Side-chain substitutions in a minibinder against CheX

The target is the chemotaxis protein CheX from Brachyspira.

Target sequence: MFDLDVVNAFSKGTVVILKSYFNSNVGKGSIKIHRNANHVGGVIVFIGINGDLSGRLMFNMSKATAFKLASALNMESITVIDDMFISTIKEFVNMVAGSAINELSTKHIDLDMTPPAILMSDQLSMLERENDQILSICYKTELGEIFMNLIIFNQTPS

Starting binder sequence: SEEEEEEDKLFEFMLKLAIKPSKKGESPNYEIEPSADGKKITVKVNGEIVQEILWMGDPKNVKIIR

All structures here are computed, and every outcome rests on a prediction about the interface rather than a measured affinity.

The Phe13Tyr/Pro28Asn/Glu33Ser variant scores above the starting design and becomes the running best, on which later variants build. Binder position 13, in the first helix, has no steady target contact with either ring. Loop position 28 only grazes target Ile33 and Gln133 before and after, and Ser33, in the first strand, touches target Ser30 less than the glutamate did. These contacts do not explain the gain.

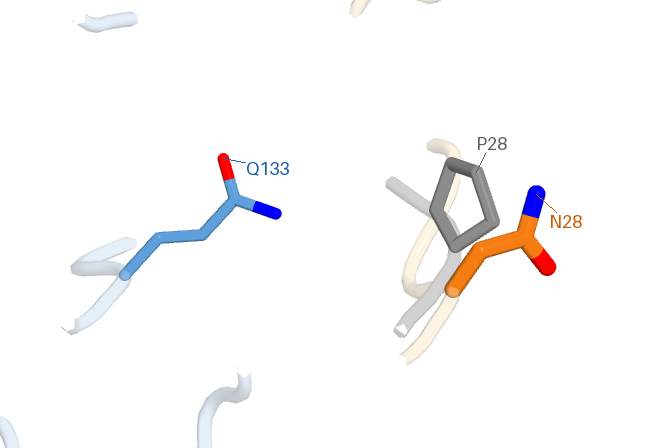
Pro28Asn beside target Gln133, with the old side chain in gray, the new one in orange and target residues in blue. The close-ups each come from a single predicted structure, whose polar contacts are dashed; the text counts only contacts that most of the models share.

Asn28Pro/Ser33Glu/Pro34Val scores far below the running best. Two substitutions restore starting residues, while the third replaces a strand proline that rests on target Gly29 with a valine that only brushes Lys28 and Gly29. Binder Phe11 gains packing on target Ser11, but Asp8 loses its salt bridge to target Lys28, and Tyr30 its packing on target Ile33. Proline may help seat this end of the strand, although the reversions could share the cost.

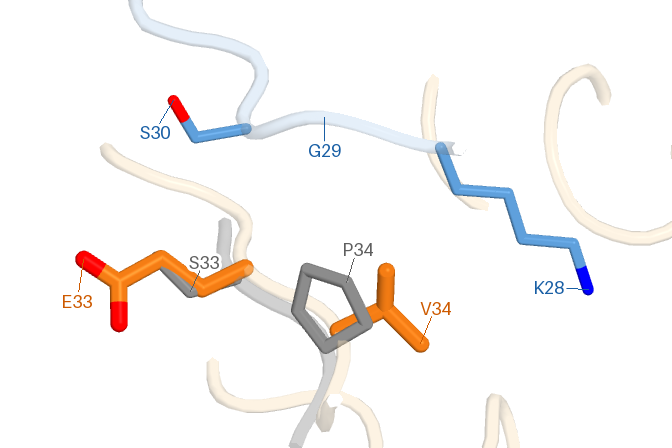
Pro34Val and Ser33Glu near target Lys28, Gly29 and Ser30.

Lys16Ile/Ile19Val/Glu31Leu is expected to reduce affinity sharply, and the model cannot place the binder reliably. In the running best, helix residue Lys16 lies against target Leu4, Ile19 against target Phe2 and Leu4, and strand residue Glu31 against target Lys32. Valine may fall short of that nonpolar patch, and leucine removes a negative charge from beside a lysine.

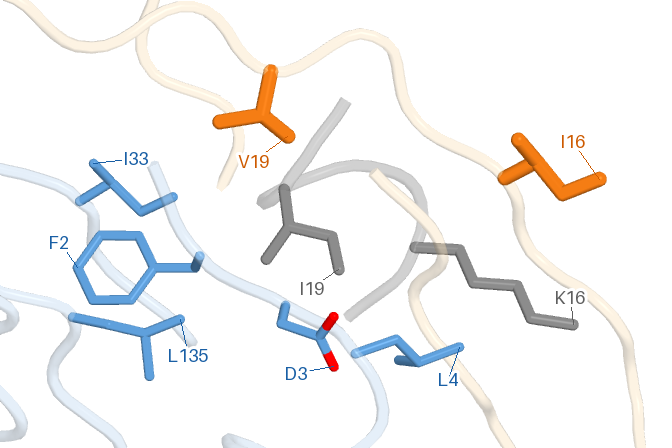
Lys16Ile and Ile19Val overlaid on the earlier pose, with target Phe2, Asp3, Leu4, Ile33 and Leu135.

With Leu15Trp/Ile19Leu/Tyr30Arg, the modelled interaction gets much weaker. Trp15 keeps the leucine's contacts with target Leu4, Val7 and Ile31 and also reaches Leu135 and Ile137, while Leu19 stays on target Phe2 and Leu4. Arg30 retains the backbone hydrogen bond to target Ile33 but loses the tyrosine's packing there, and binder Ser27 no longer rests on target Arg35. Neither the wider reach of tryptophan nor new hydrogen bonds to target Ser30 rescue the combination.

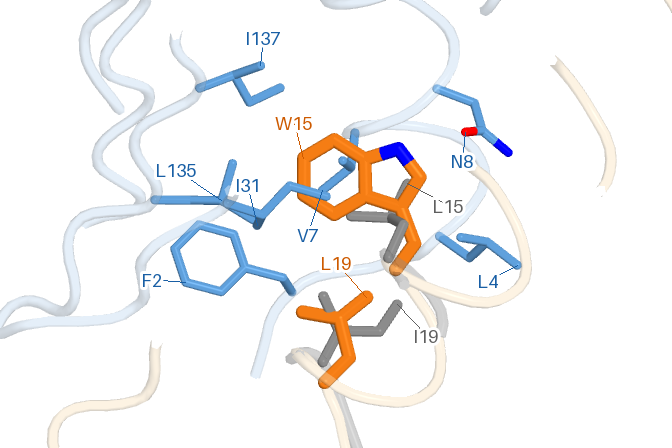
Leu15Trp and Ile19Leu among target Phe2, Leu4, Val7, Asn8, Ile31, Leu135 and Ile137.

Glu7Lys/Asp8Leu/Ile32Leu brings a large predicted loss, with no dependable pose. Early in the running best's helix, Glu7 hydrogen-bonds to target Asn25 and Asp8 forms a salt bridge with target Lys28. Leucine cannot make that bridge, and Lys7 adds positive charge to the same region. Binder Ile32 pairs with target Ile31 through its backbone, so any effect of its replacement is probably indirect.

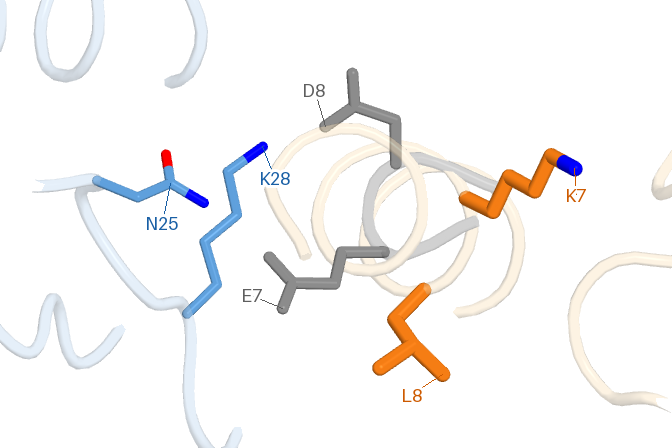
Glu7Lys and Asp8Leu overlaid on the earlier pose, with target Asn25 and Lys28.

Leu15Thr/Ala18Tyr/Ile32Leu ranks far lower, and its binding mode is uncertain. Threonine offers less nonpolar surface than the leucine that covers target Leu4, Val7 and Ile31. Binder Ala18, also in the helix, makes only glancing contact with target Ile31 and Ile33, but a tyrosine ring may exceed the available space. Leu32 again alters a strand residue that pairs with the target.

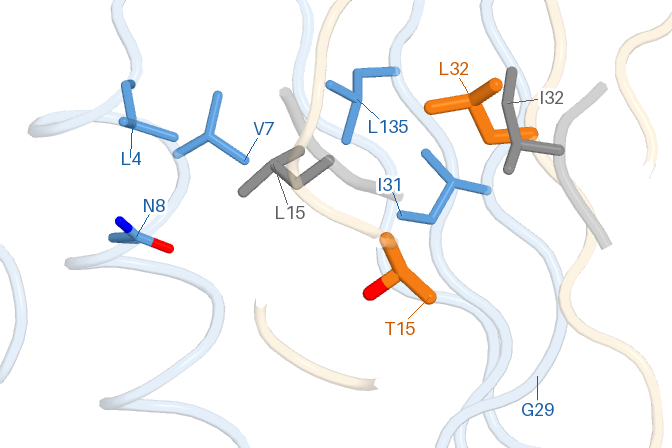
Leu15Thr and Ile32Leu overlaid on the earlier pose, with target Leu4, Val7, Asn8, Gly29, Ile31 and Leu135.

Ala18Asp/Ser27Ala/Ile32Asn scores far below the running best and yields no trustworthy complex. Asp18 would put a carboxylate beside target Ile31 and Ile33, where shedding water is likely to be costly. Ala27 lacks the hydroxyl of a loop serine that hydrogen-bonds to target Arg35. Asparagine also favors strands less than isoleucine does, which could disturb the pairing at binder position 32.

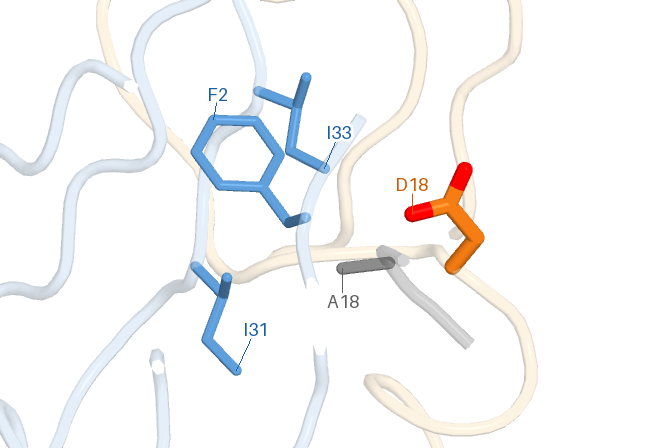
Ala18Asp overlaid on the earlier pose, with target Phe2, Ile31 and Ile33.

For Met14Asn/Tyr30Val/Ile32Met, the prediction is a large loss and an unresolved pose. Helix residue Met14 packs against target Ile31, and polar asparagine is a poor substitute on that greasy surface. Binder Tyr30 and Ile32 bond to the backbone of target Ile33 and Ile31, respectively, with the tyrosine also lying against Ile33. The variant thus alters both the strand pairing residues and the packing beside them, and their effects cannot be separated.

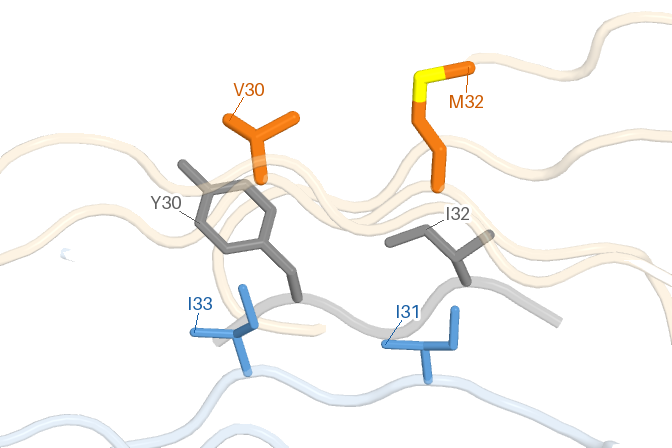
Tyr30Val and Ile32Met overlaid on the earlier pose, with target Ile31 and Ile33.

Phe11Lys/Lys16Arg/Glu31Leu is expected to reduce affinity greatly, with no reliable placement of the binder. Helix residue Phe11 nestles against target Lys28, Ile31 and Ile137, so a lysine there would trade aromatic packing for a charge near one of like sign. Arg16 is a milder change beside target Leu4, while Leu31 again removes the acid next to target Lys32. Loss of the ring is a plausible cause, though it is not tested alone.

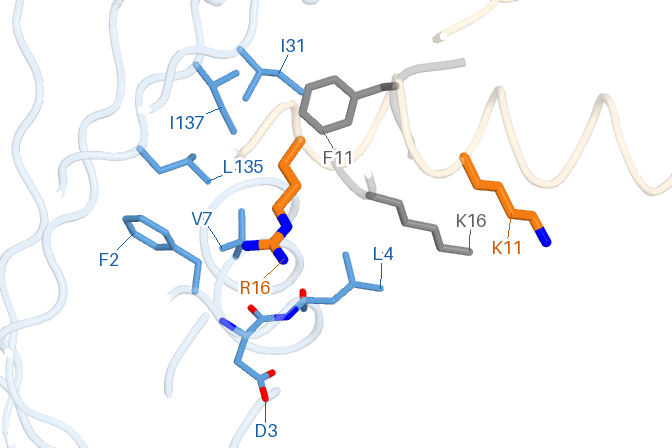
Phe11Lys and Lys16Arg overlaid on the earlier pose, with target Phe2, Asp3, Leu4, Val7, Ile31, Leu135 and Ile137.

Lys20Glu/Asn29Glu/Ile32Val is expected to enhance affinity and is carried forward as the running best. Binder position 20 has no steady target contact in either form. Strand residue Glu29 keeps the asparagine's packing on target His34 and adds a hydrogen bond to target Asn36. Val32 preserves the backbone bond to target Ile31 and, like isoleucine, has the beta-branched shape that suits strands. Binder Ser27 loses its hold on target Arg35, but Ile19, Ser22 and Lys23 now pack on target Leu135, Ile33 and Met1, respectively. The gain may come from this broader helix contact as well as the new bond.

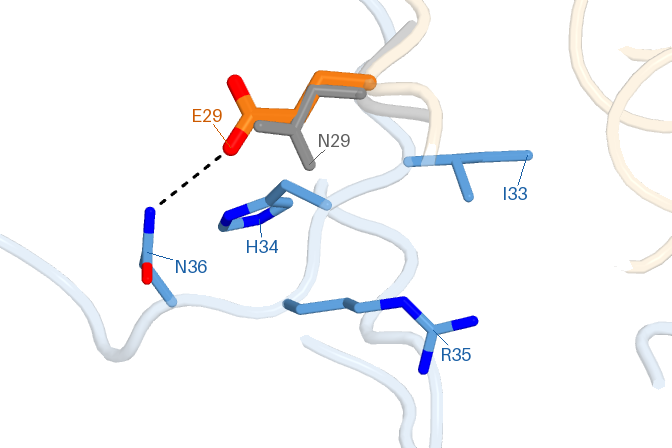
Asn29Glu beside target Ile33, His34, Arg35 and Asn36.

The modelled interaction becomes much weaker with Glu12Ile/Ile19Ala/Glu31Asn. Binder position 12, in the helix, remains at the fringe near target Asn8, and Asn31 still lies against target Lys32, though without a charge. The clearest change is at binder position 19, where isoleucine engages target Phe2, Leu4, Val7 and Leu135 but alanine merely skims Leu4 and Ile33. This suggests that the patch needs a substantial nonpolar side chain.

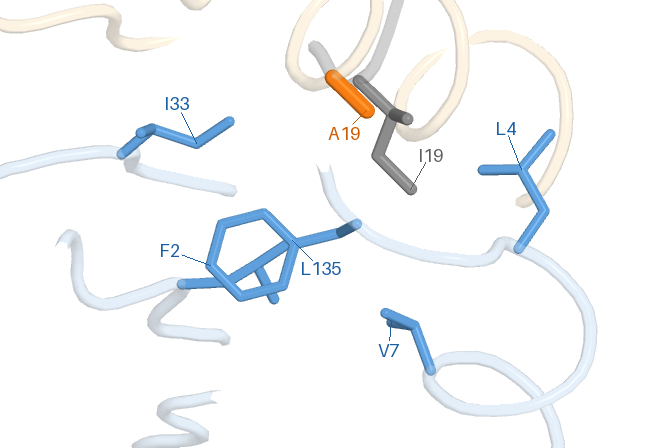
Ile19Ala with target Phe2, Leu4, Val7, Ile33 and Leu135.

Glu26Lys/Asn28Ala/Tyr30Leu ranks lower, and the binder shifts on the target. Loop residue Lys26 loses the glutamate's slight contact with target Arg35. Ala28 takes over the backbone bond to target Ile33, while Leu30 bonds to target Ile31 instead, as though the strand has slipped by two residues. Binder Glu29 moves from target His34 to Lys32, and Leu15 and Ile19 lose their packing on target Ile31 and Leu135, respectively. The new register appears to suit the helix less well.

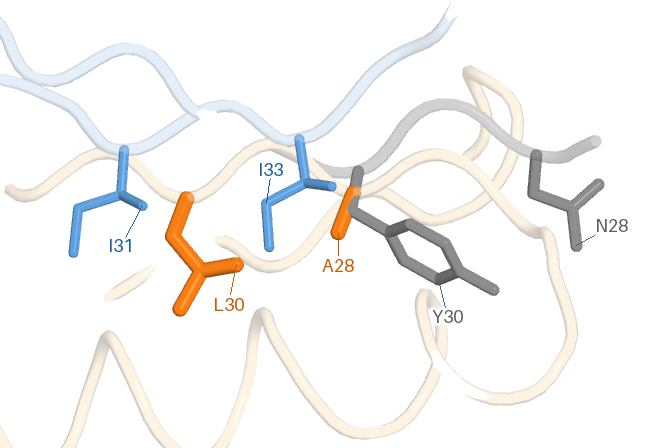
Tyr30Leu and Asn28Ala with target Ile31 and Ile33, with the old binder overlaid on the new pose.

A large predicted loss follows Leu10Asp/Lys23Phe/Val32Leu. Binder position 10 makes no steady target contact, though aspartate could destabilize its helix. Phe23 gives up the lysine's packing on target Met1. Leu32 keeps the backbone bond to target Ile31, yet binder Leu15, Ile19 and Ser22 lose contact with target Leu4, Leu135 and Ile33, respectively. Leucine, methionine and asparagine at binder position 32 have all accompanied losses, which fits a preference for beta-branching without proving it.

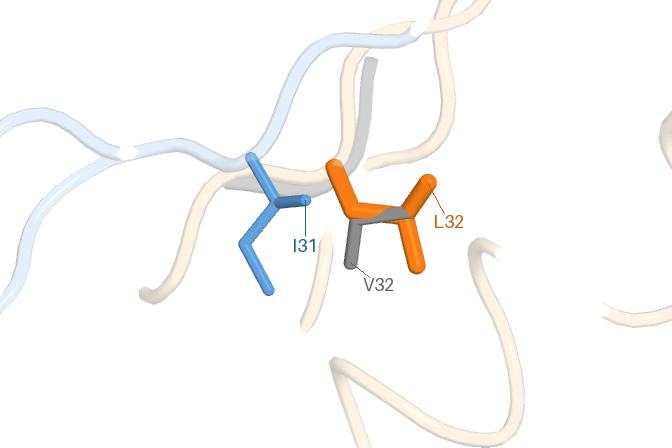
Val32Leu beside target Ile31.

Lys16Leu/Tyr30Ala/Pro34Ser scores well below the running best, by a large margin, and leaves the pose in doubt. It replaces binder residues that pack on target Leu4, Ile33 and Gly29, respectively. Alanine can still form backbone bonds but cannot cover Ile33 as a ring does, and serine lacks proline's rigidity. Weaker seating at both ends of the paired strand is a reasonable inference.

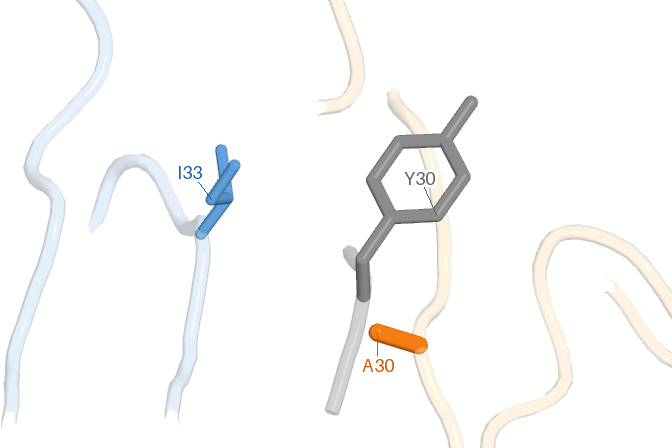
Tyr30Ala overlaid on the earlier pose, with target Ile33.

Leu15Tyr/Ile19Arg/Glu31Leu ranks far lower, with no convincing arrangement of the chains. Binder Leu15 and Ile19 together cover target Phe2, Leu4, Val7, Ile31 and Leu135. A bulky phenol and a charged guanidinium group probably fit this nonpolar surface poorly, and the acid beside target Lys32 is removed as well.

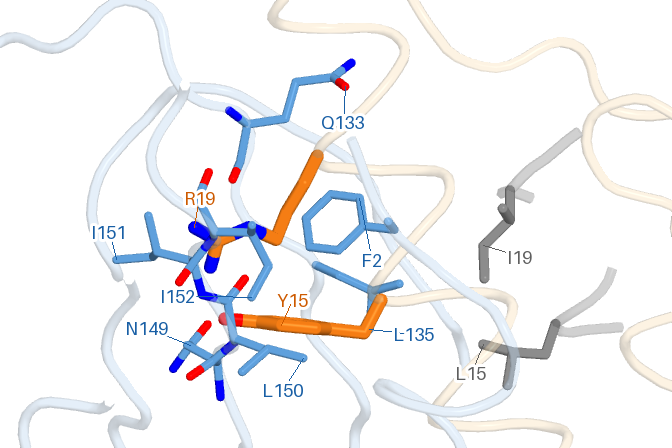
Leu15Tyr and Ile19Arg overlaid on the earlier pose, with target Phe2, Gln133, Leu135, Asn149, Leu150, Ile151 and Ile152.

With Ala18Ile/Asn46Asp/Gln51Arg, the modelled interaction gets stronger, and the variant becomes the running best. Where Ala18 packs only on target Ile33, isoleucine spans Ile31, Lys32 and Ile33. Binder Ile19 loses contact with target Leu135, but Ser22 gains a hydrogen bond involving the backbone with target Gln133, as do loop residues Gly25 and Asn28 with target Arg35. Binder positions 46, in a loop, and 51, in the third strand, have no steady target contact. Better filling at position 18 is the likeliest explanation, although that substitution is not isolated.

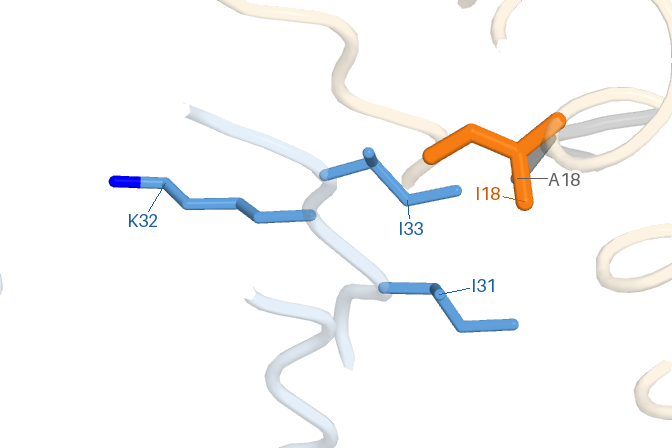
Ala18Ile against target Ile31, Lys32 and Ile33.

Glu12Tyr/Ile18Met/Ser27Gln is expected to reduce affinity substantially, and the running best stands. Tyr12 adds packing on target Leu4 and Asn8, Gln27 packs on and hydrogen-bonds to target Arg35, and Met18 touches the same target residues as isoleucine. However, binder Ser22 loses its contacts with target Ile33 and Gln133, and Gly25 its bond to target Arg35. The new contacts may come at the expense of the fit where the helix meets the loop.

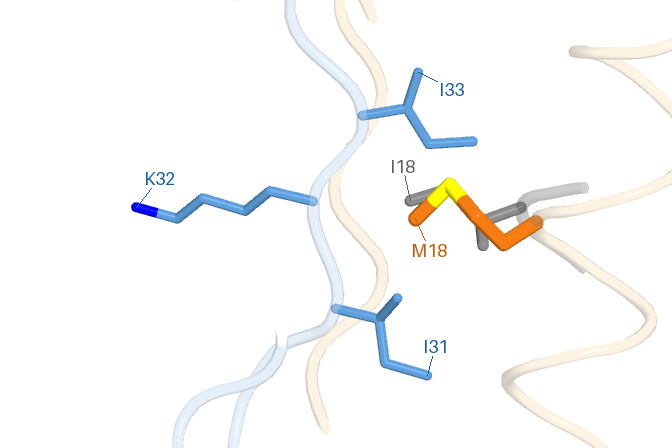
Ile18Met against target Ile31, Lys32 and Ile33.

The best design overall carries Phe13Tyr/Ala18Ile/Lys20Glu/Pro28Asn/Asn29Glu/Ile32Val/Glu33Ser/Asn46Asp/Gln51Arg. It ranks far above the start, and its interface is predicted with confidence.

Final binder sequence: SEEEEEEDKLFEYMLKLIIEPSKKGESNEYEVSPSADGKKITVKVDGEIVREILWMGDPKNVKIIR

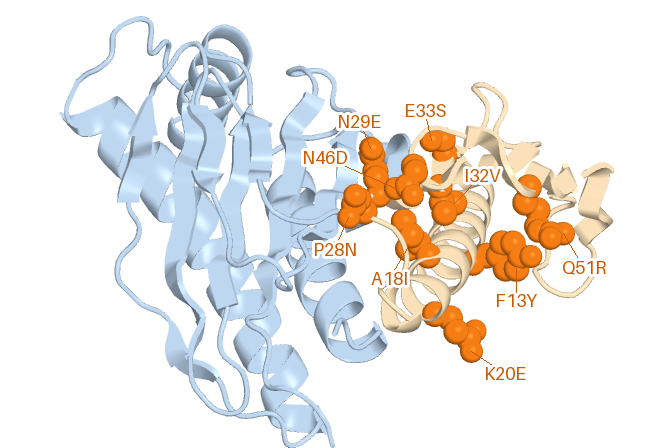
The final complex, with the target in pale blue, the binder in pale orange and side chains that differ from the start as orange spheres.

The predictions favor a binder that lays a nonpolar helix face over target Phe2, Leu4, Val7, Ile31, Ile33 and Ile137. That face uses an aromatic ring at binder position 11, methionine at 14, leucine at 15 and isoleucine at 18 and 19, with Lys16 and Lys23 resting on target Leu4 and Met1. Beside it, a binder strand pairs with target Ile33 and Ile31 through Tyr30 and a beta-branched residue at 32, while Pro34 sits on target Gly29. Acidic side chains suit the rim, where binder Glu4, Asp8 and Glu29 form salt bridges with target Lys19, Lys28 and Lys32. Binder Glu31 and Ser33 hydrogen-bond to target Ser30, and Ser22, Gly25 and Asn28 tie the helix end and loop to target Gln133 and Arg35.

Since substitutions are tested only in groups, each preference is provisional. The predictions argue against charged or polar groups in the nonpolar face, bulky rings at binder positions 15 and 18, shorter side chains at 19, replacement of Tyr30 or Pro34, and removal of the acids beside the target's lysines. They favor side chains that fill the available space while preserving the strand register and the loop's hydrogen bonds.